The target is a thiamine-binding protein domain-containing protein from the Bacteroidota/Chlorobiota group. Its binding site spans two helices and their adjoining loops, mixing acidic side chains with nonpolar patches. The binder is a nanobody. All structures and changes in binding described here are predictions, not measurements.

Target sequence: MDEKVISAEVSFIPIETNNYFEDVNEVLQIIKNAGIQYEINSFSTIVFGEKTKVFGLLRTIFDAMDVNSKFILVAKISNTCGCKIKN

Starting nanobody: EVQLAESGGGLVEPGGSLRLSCAASGRGFSIVRMGWGRQAPGKQRELVATIFGSGRTNYVDSVKGRFTISRDNAKNTVYLQMNSLKPEDTAVYYCNALWTDGNLNTYYSWGQGTQVTVSS

Predicted complex (target, then binder):
């Protein structure tokens, strides 16, 4: 059985870095390559998917960036999305 | 699961070079990042070089300009070219992969380690 679709608004905020835009772009590449629905806007990225995948993506972002950067990762997570999963 | 196979360690004189390699194998995985860590006796393991799936690389300051991490065209194989080696580079070097399964569960894999010794 497929899990319920949930949503998360994700903001990755590098701190104390000369590489702000490169770090943000790496996180965006991780999101784009995750295989779940996303919408990028000027302030954040919204992702939609099964609960396991959405939480997995948050963990992947944190772990991938934790070795070379300092950052704040902010997520607003909803158990609803009001959306259709696009193919 | 991801299995990592390392090679290339050895004994070398100061100023010399070594090339480490690491092949990742397995089924049903996506590599997010690979890298090399090292652990000297009595010290904590540190990642010294990383390469993302995007090709972006990062290095700790102590190896910048001397070490180069790269990927093979075949994918899932990474190399660490170590030039101008110094005695303080002596350590066990471990390959590392951060990878995900089809549900985006996040995993770490570390290789068995290969000894690099830099001495006169």
């Amino acid at each position: 059985m497929d899990e319920k679709v949930i949503s998360a608004e994700v903001s990755f905020i590098p701190i104390e870095t000369n590489n702000y835009f490169e770090d943000v772009n790496e996180v965006l590449q991780i999101i784009k390559n995750a295989g779940i629905q996303y919408e990028i806007n000027s302030f954040s990225t919204i992702v939609f998917g099964e609960k396991t995948k959405v939480f997995g993506l948050l963990r992947t972002i944190f772990d991938a960036m934790d070795v070379n950067s300092k950052f704040i990762l902010v997520a607003k997570i909803s158990n609803t999305c009001g959306c259709k999963i696009k193919n | 699961e991801v299995q990592l196979a390392e090679s290339g360690g050895g004994l070398v004189e100061p100023g010399g070079s070594l090339r480490l390699s690491c092949a990742a194998s397995g089924r049903g995985f996506s590599i997010v990042r690979m890298g090399w860590g090292r652990q000297a006796p009595g010290k904590q393991r540190e990642l010294v070089a990383t390469i993302f799936g995007s090709g972006r690389t990062n290095y700790v300051d102590s190896v910048k300009g001397r070490f180069t991490i790269s990927r093979d065209n075949a994918k899932n194989t990474v190399y660490l070219q170590m030039n101008s080696l110094k005695p303080e580079d002596t350590a066990v070097y471990y390959c590392n992969a951060l990878w995900t399964d089809g549900n985006l569960n996040t995993y770490y894999s570390w290789g068995q380690g290969t000894q690099v010794t830099v001495s006169s």

Numbering runs sequentially along each chain, not by an antibody scheme. In the starting model, the nanobody's CDR2 lies against target Glu22, Asp23, Glu26, Ala64, Met65 and Asn68. CDR1 reaches target Ile30, Thr60, Asp63, Ala64 and Val67, while CDR3 covers target Ala34 and the helix from Lys53 to Ala64. Every swap is made in the nanobody and compared with the current lead, initially the starting design.

## Design 1

In silico, the affinity of Arg56Leu + Leu104Ile declines sharply. In the lead, CDR2's Arg56 forms a salt bridge with target Asp23 and a hydrogen bond to the backbone of target Glu22, neither possible for a leucine side chain. CDR3's Leu104 rests on target Ala34, Lys53 and Gly56, where isoleucine may fit differently. The variant has no reliable pose, and the two effects cannot be separated.

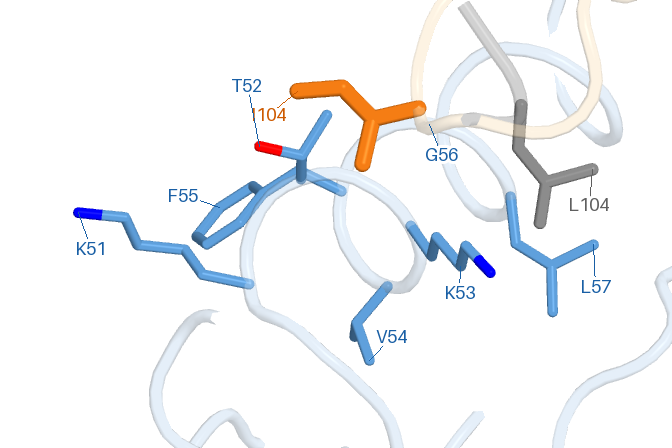
Leu104Ile, laid onto the earlier design's pose, near target Lys53, Gly56 and Leu57, with the old side chain gray, the new one orange and target residues blue. These views use one predicted model apiece and draw its polar contacts as dashes; the discussion ignores those that don't recur across predictions.

## Design 2

The predicted effect of Leu104Thr + Tyr108Trp is much weaker binding. Threonine offers less nonpolar surface than leucine, while tryptophan enlarges a CDR3 ring that lies against target Asp63. Either could disturb the fit, but the model settles on no convincing arrangement to inspect.

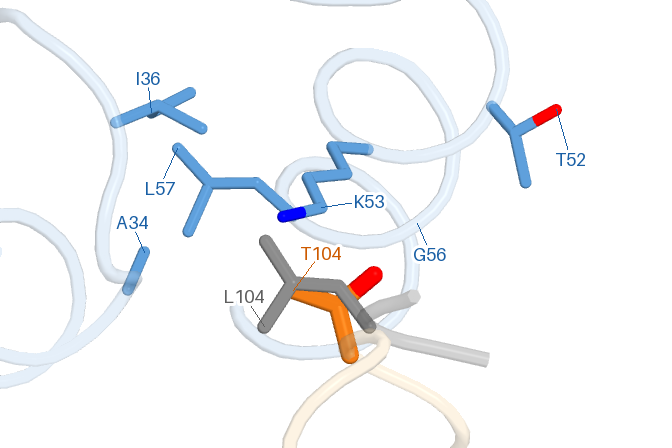
Leu104Thr beside target Ala34, Ile36, Lys53 and Gly56.

## Design 3

The computed effect of Thr106Val on binding is neutral, and the swap is not kept. CDR3's Thr106 hydrogen-bonds to target Thr60 and touches target Arg59 and Asp63. Valine, similar in shape but lacking the hydroxyl, packs against target Arg59 and Thr60, while binder Thr100 loses its contact with Thr60. Shape may matter more here than the hydrogen bond.

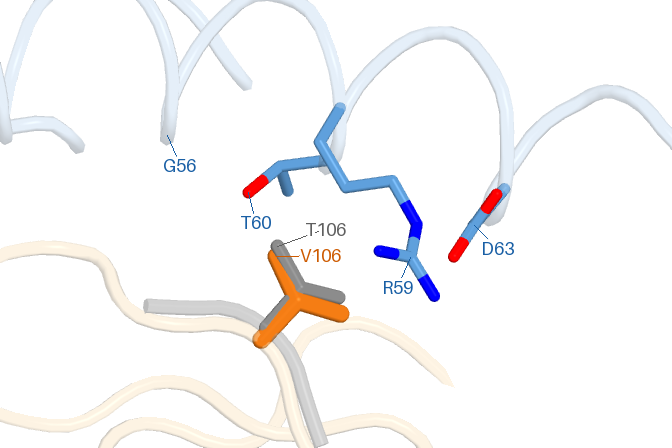
Thr106Val beside target Arg59, Thr60 and Asp63.

## Design 4

Phe52Ile + Gly102Lys is predicted to strongly disfavor binding. CDR2's Phe52 covers target Glu26, Ala64 and Met65, whereas isoleucine reaches only Glu26. Binder Arg33 and Arg56 also lose hydrogen bonds to the backbone of target Ala64 and Glu22, respectively. In CDR3, Lys102 only grazes target Lys53, as glycine did, but brings like charges near each other. Either swap could contribute.

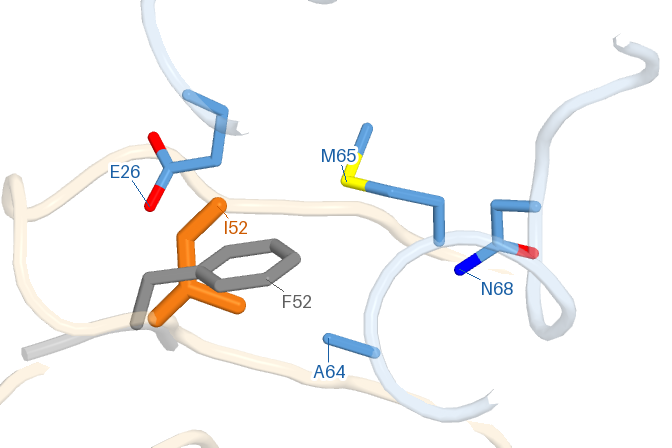
Phe52Ile beside target Glu26, Ala64, Met65 and Asn68.

## Design 5

Modelled affinity falls steeply with Asn58Ser + Leu104Ser. CDR2's Ser58 hydrogen-bonds to target Asn68, which asparagine merely touched, but binder Thr50 loses its own bond to that residue. Ser104 retains target Lys53 and gives up Ala34 and Gly56. Binder Arg56 also loses its bond to the backbone of target Glu22. Lost nonpolar packing is a plausible cause, though it is not isolated.

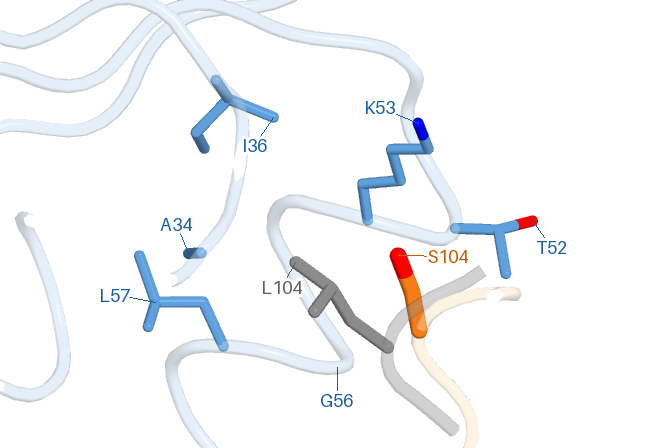
Leu104Ser beside target Ala34, Lys53 and Gly56.

## Design 6

With Arg33Ser + Thr100Tyr, binding is expected to become much weaker. CDR1's Arg33 hydrogen-bonds to the backbone of target Asp63 and Ala64 and lies against target Val67, a span serine is too short to cover. Tyrosine adds bulk where CDR3's Thr100 meets target Thr60. No dependable pose emerges to distinguish their effects.

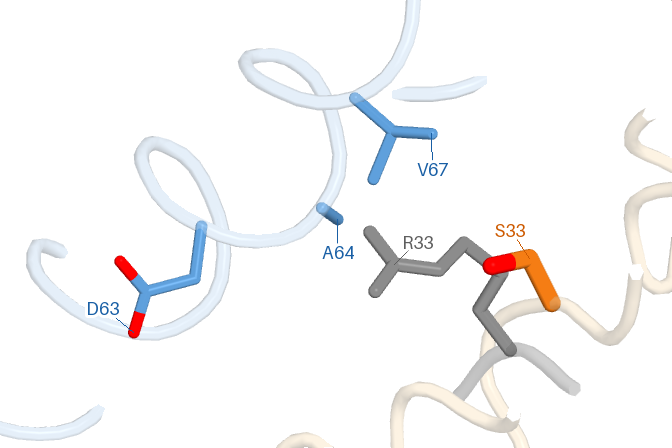
Arg33Ser beside target Asp63, Ala64 and Val67.

## Design 7

The computed effect of Thr100Tyr + Gly102Asp is positive, and this design becomes the current lead. Tyr100 keeps the packing against target Thr60 and reaches across to hydrogen-bond with the backbone of target Asn33. Asp102 barely meets target Lys53, although their opposite charges may help. Since tyrosine is accommodated here, Arg33Ser is the likelier source of the loss in design 6.

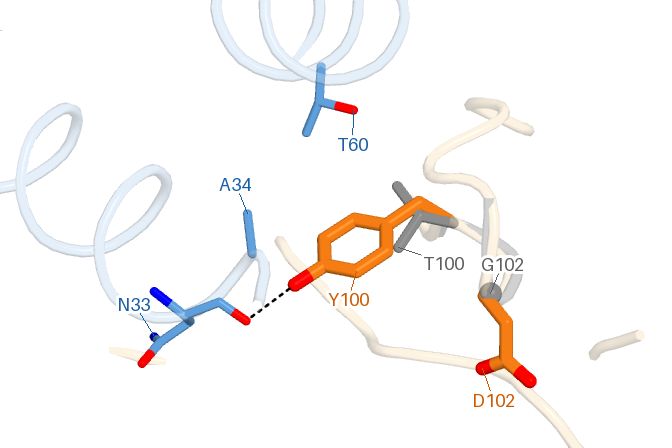
Thr100Tyr + Gly102Asp, with target Asn33, Ala34 and Thr60.

## Design 8

Arg56Ser strongly disfavors binding in the model. In the current lead, Arg56 forms salt bridges with target Glu22 and Asp23 and bonds to the Glu22 backbone. Serine makes no lasting contact, and binder Thr50 and Thr106 lose contacts with target Asn68 and Arg59, respectively. This single swap suggests that the acidic patch needs a long, positively charged partner.

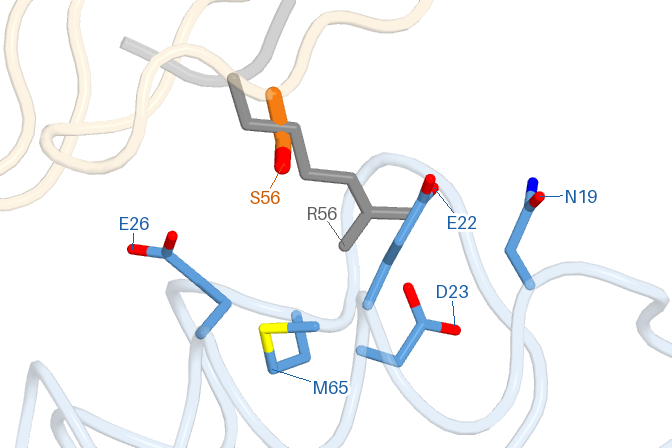
Arg56Ser beside target Glu22, Asp23 and Glu26.

## Design 9

In silico, affinity improves with Phe52Tyr + Asn58His, and both swaps are carried forward. Tyr52 preserves the ring's packing on target Glu26, Ala64 and Met65 and adds hydrogen bonds to target Asn68 and the Ala64 backbone. His58 touches Asn68 much as asparagine did. Binder Thr50 loses its bond to Asn68, while binder Tyr108 gains one to target Asp63. The new hydroxyl is a plausible contributor, but the swaps share the credit.

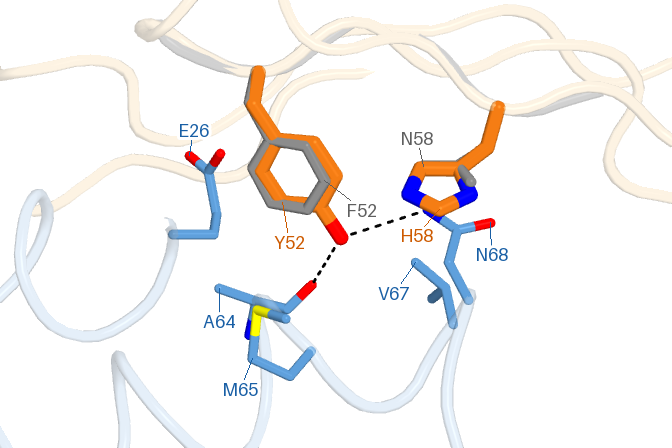
Phe52Tyr + Asn58His beside target Glu26, Ala64, Met65 and Asn68.

## Design 10

Gly53Tyr + Leu104Glu is predicted to make binding much weaker. In CDR2, Gly53 only brushes target Glu26, and tyrosine only brushes target Asn33. Glu104 touches target Lys53 and Gly56 but loses Ala34, and forms no salt bridge with the lysine. Binder Tyr100 and Tyr108 also lose contact with target Thr60 and Asp63, respectively, suggesting that one or both swaps unsettle CDR3.

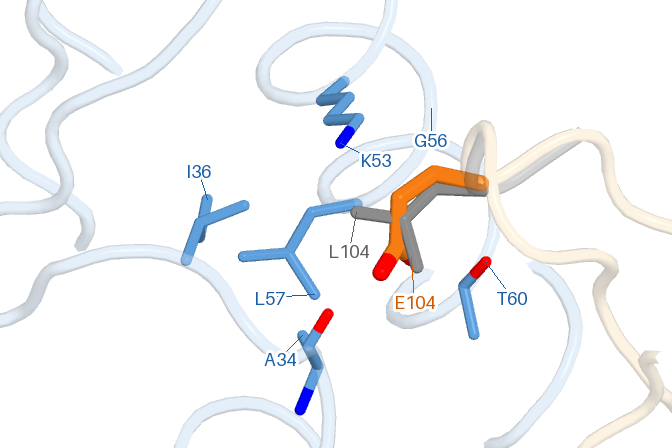
Leu104Glu beside target Ala34, Lys53 and Gly56.

## Design 11

The modelled effect of Thr106Tyr is strongly negative. Threonine sits against target Arg59 and hydrogen-bonds to target Thr60, while the tyrosine variant cannot be placed with confidence. Given that valine is tolerated, the likely problem is a large ring where the helix leaves little room.

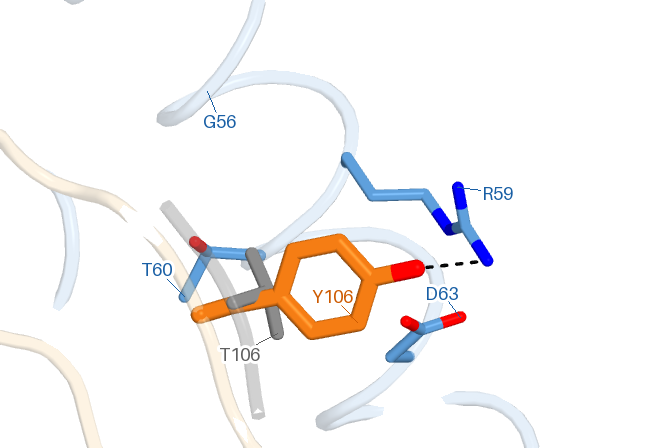
Thr106Tyr beside target Gly56, Arg59, Thr60 and Asp63.

## Design 12

Tyr100Ser is predicted to disfavor binding. Serine retains neither the bond to the backbone of target Asn33 nor the packing on target Thr60, although binder Val32 now touches Thr60. Binder Tyr52 also loses contact with target Met65. A short side chain apparently cannot bridge the two helices.

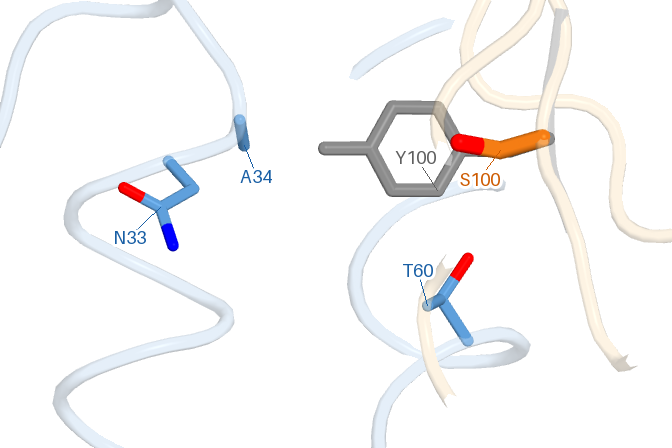
Tyr100Ser beside target Asn33, Ala34 and Thr60.

## Design 13

Computed affinity drops far below that of the current lead with Val32Phe + His58Leu. CDR1's Val32 fits against target Ile30, where phenylalanine may be too large. Leucine at 58 puts a purely nonpolar side chain beside target Asn68. With no trustworthy pose, both explanations remain tentative.

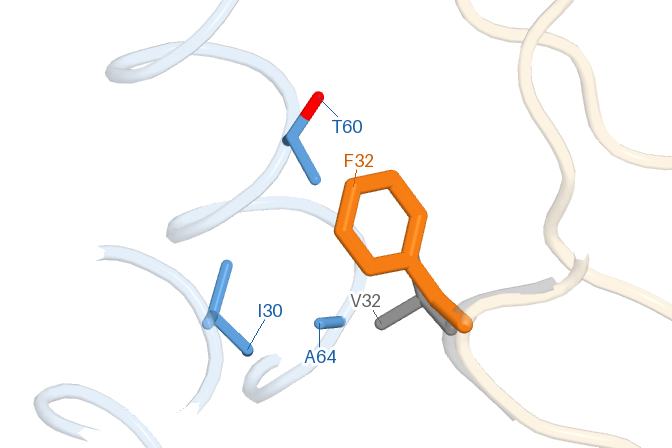
Val32Phe, laid onto the earlier design's pose, near target Ile30, Thr60 and Ala64.

## Design 14

The expected effect of Tyr52Met + Asn103Asp is that binding gets neither stronger nor weaker, so the lead stands. Methionine keeps only target Glu26, but binder Thr50 and His58 now hydrogen-bond to target Asn68, perhaps compensating. CDR3's Asp103, like asparagine, only skims target Thr52 and Lys53. Isoleucine at 52 also keeps only Glu26, so reduced packing there cannot by itself explain design 4.

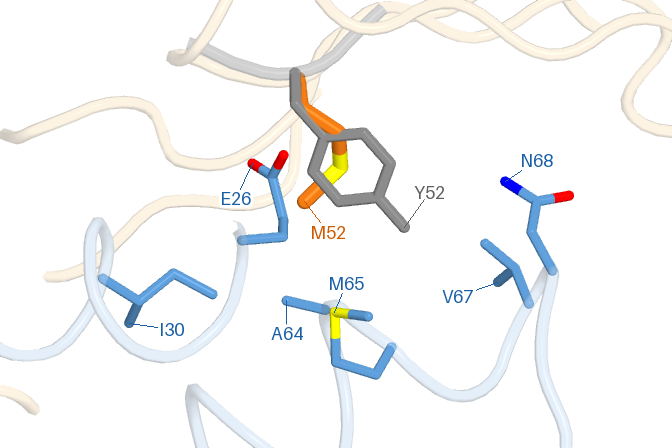
Tyr52Met beside target Glu26, Ala64, Met65 and Asn68.

## Design 15

The predicted effect of Tyr100Gln on binding is negative. Glutamine touches and hydrogen-bonds to target Thr60 but misses the backbone of target Asn33. Binder Val32 and Thr50 gain contacts with target Thr60 and Asn68, while binder Tyr52 loses target Met65. A bond to the nearer helix seems a poor substitute for spanning both.

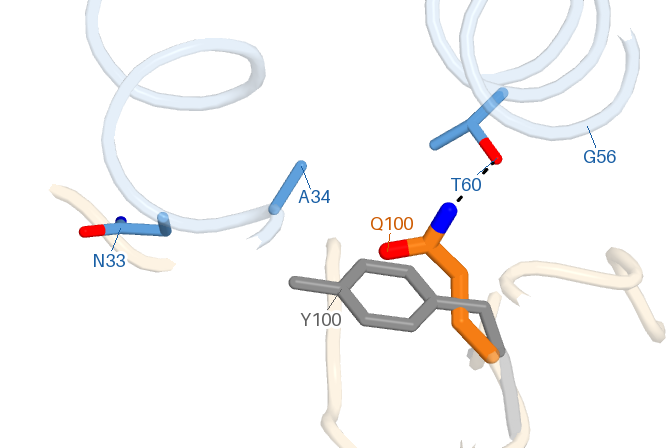
Tyr100Gln beside target Asn33, Gly56 and Thr60.

## Design 16

Tyr52Phe + Tyr100Thr, which restores two starting residues, disfavors binding in the model. Both keep their packing, but the hydrogen bonds to target Asn68 and the backbone of target Ala64 and Asn33 disappear. Binder Thr50 regains its bond to Asn68. The result agrees with the other replacements of Tyr100, leaving the share of position 52 uncertain.

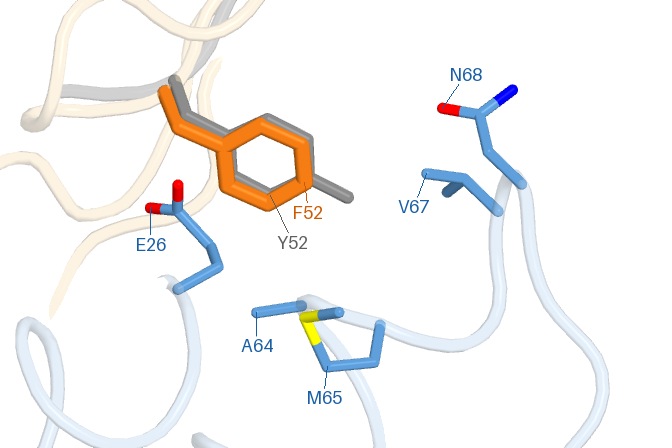
Tyr52Phe beside target Glu26, Ala64, Met65 and Asn68.

## Design 17

In silico, affinity declines steeply with Val32Ile + Arg56Asn. Isoleucine adds a little bulk beside target Ile30, and neutral asparagine cannot form salt bridges with target Glu22 and Asp23. The pose is unresolved. Losing arginine could suffice, as in design 8, so little can be concluded about isoleucine.

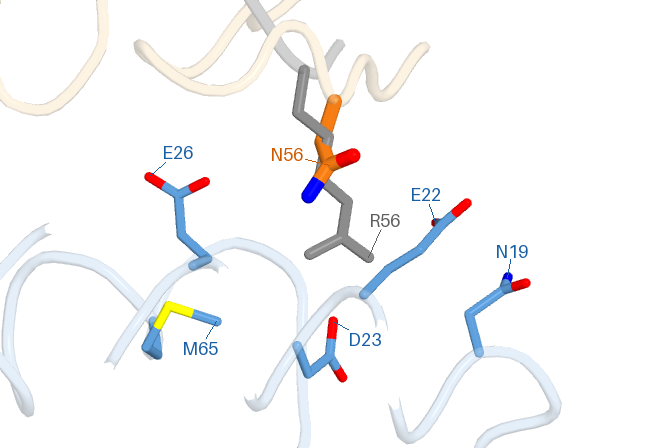
Arg56Asn beside target Glu22, Asp23 and Glu26.

## Design 18

The predicted effect of Tyr108Glu is stronger binding, and the swap is kept. Tyrosine touches and hydrogen-bonds to target Asp63, whereas glutamate has no stable target contact. Elsewhere, binder Val32 and Thr106 gain packing on target Thr60, and binder Thr50 bonds to target Asn68. Removing the ring may let CDR3 settle closer, but the contacts do not clearly explain the gain.

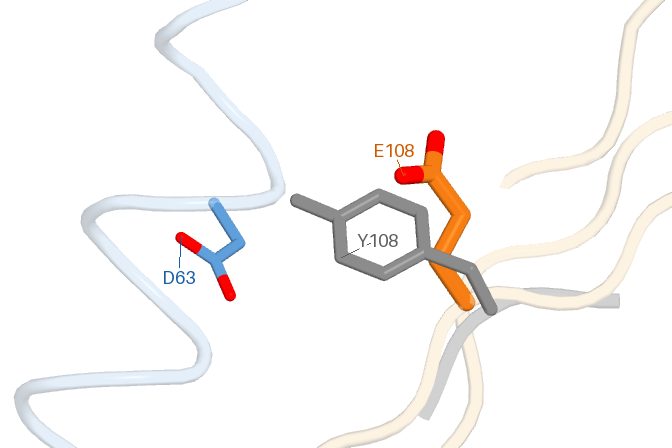
Tyr108Glu beside target Asp63.

## The final design and the target's preferences

Design 18 is the best overall, with a confidently modelled interface and much stronger predicted binding than the start. It carries Phe52Tyr + Asn58His + Thr100Tyr + Gly102Asp + Tyr108Glu.

Final nanobody: EVQLAESGGGLVEPGGSLRLSCAASGRGFSIVRMGWGRQAPGKQRELVATIYGSGRTHYVDSVKGRFTISRDNAKNTVYLQMNSLKPEDTAVYYCNALWYDDNLNTYESWGQGTQVTVSS

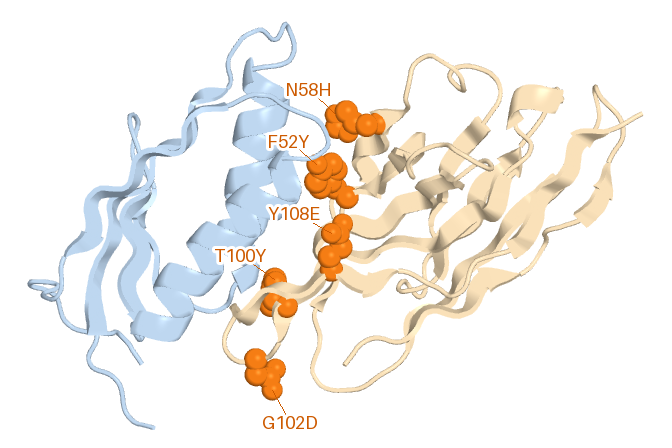
The whole final complex, with the target pale blue, the binder pale orange and side chains that differ from the start as orange spheres.

The predictions most clearly favor three binder features: arginine at 56 against target Glu22 and Asp23, tyrosine at 100 bridging target Thr60 and the Asn33 backbone, and a compact threonine or valine at 106 beside target Arg59 and Thr60. They also prefer glutamate to tyrosine at 108, despite its lack of direct contact.

With less certainty, because the swaps come in pairs, they favor keeping binder Arg33 against the backbone of target Asp63 and Ala64, Leu104 on the patch around target Ala34 and Gly56, and a small nonpolar residue at 32 beside target Ile30. Binder Tyr52 and His58 together suit the surface around target Ala64 and Asn68, although methionine at 52 is tolerated alongside Asp103. The changes to avoid, by these predictions, are removing the positive charge at 56, shortening the side chain at 100 and placing a large ring at 106, and probably also shortening Arg33 or making position 104 polar.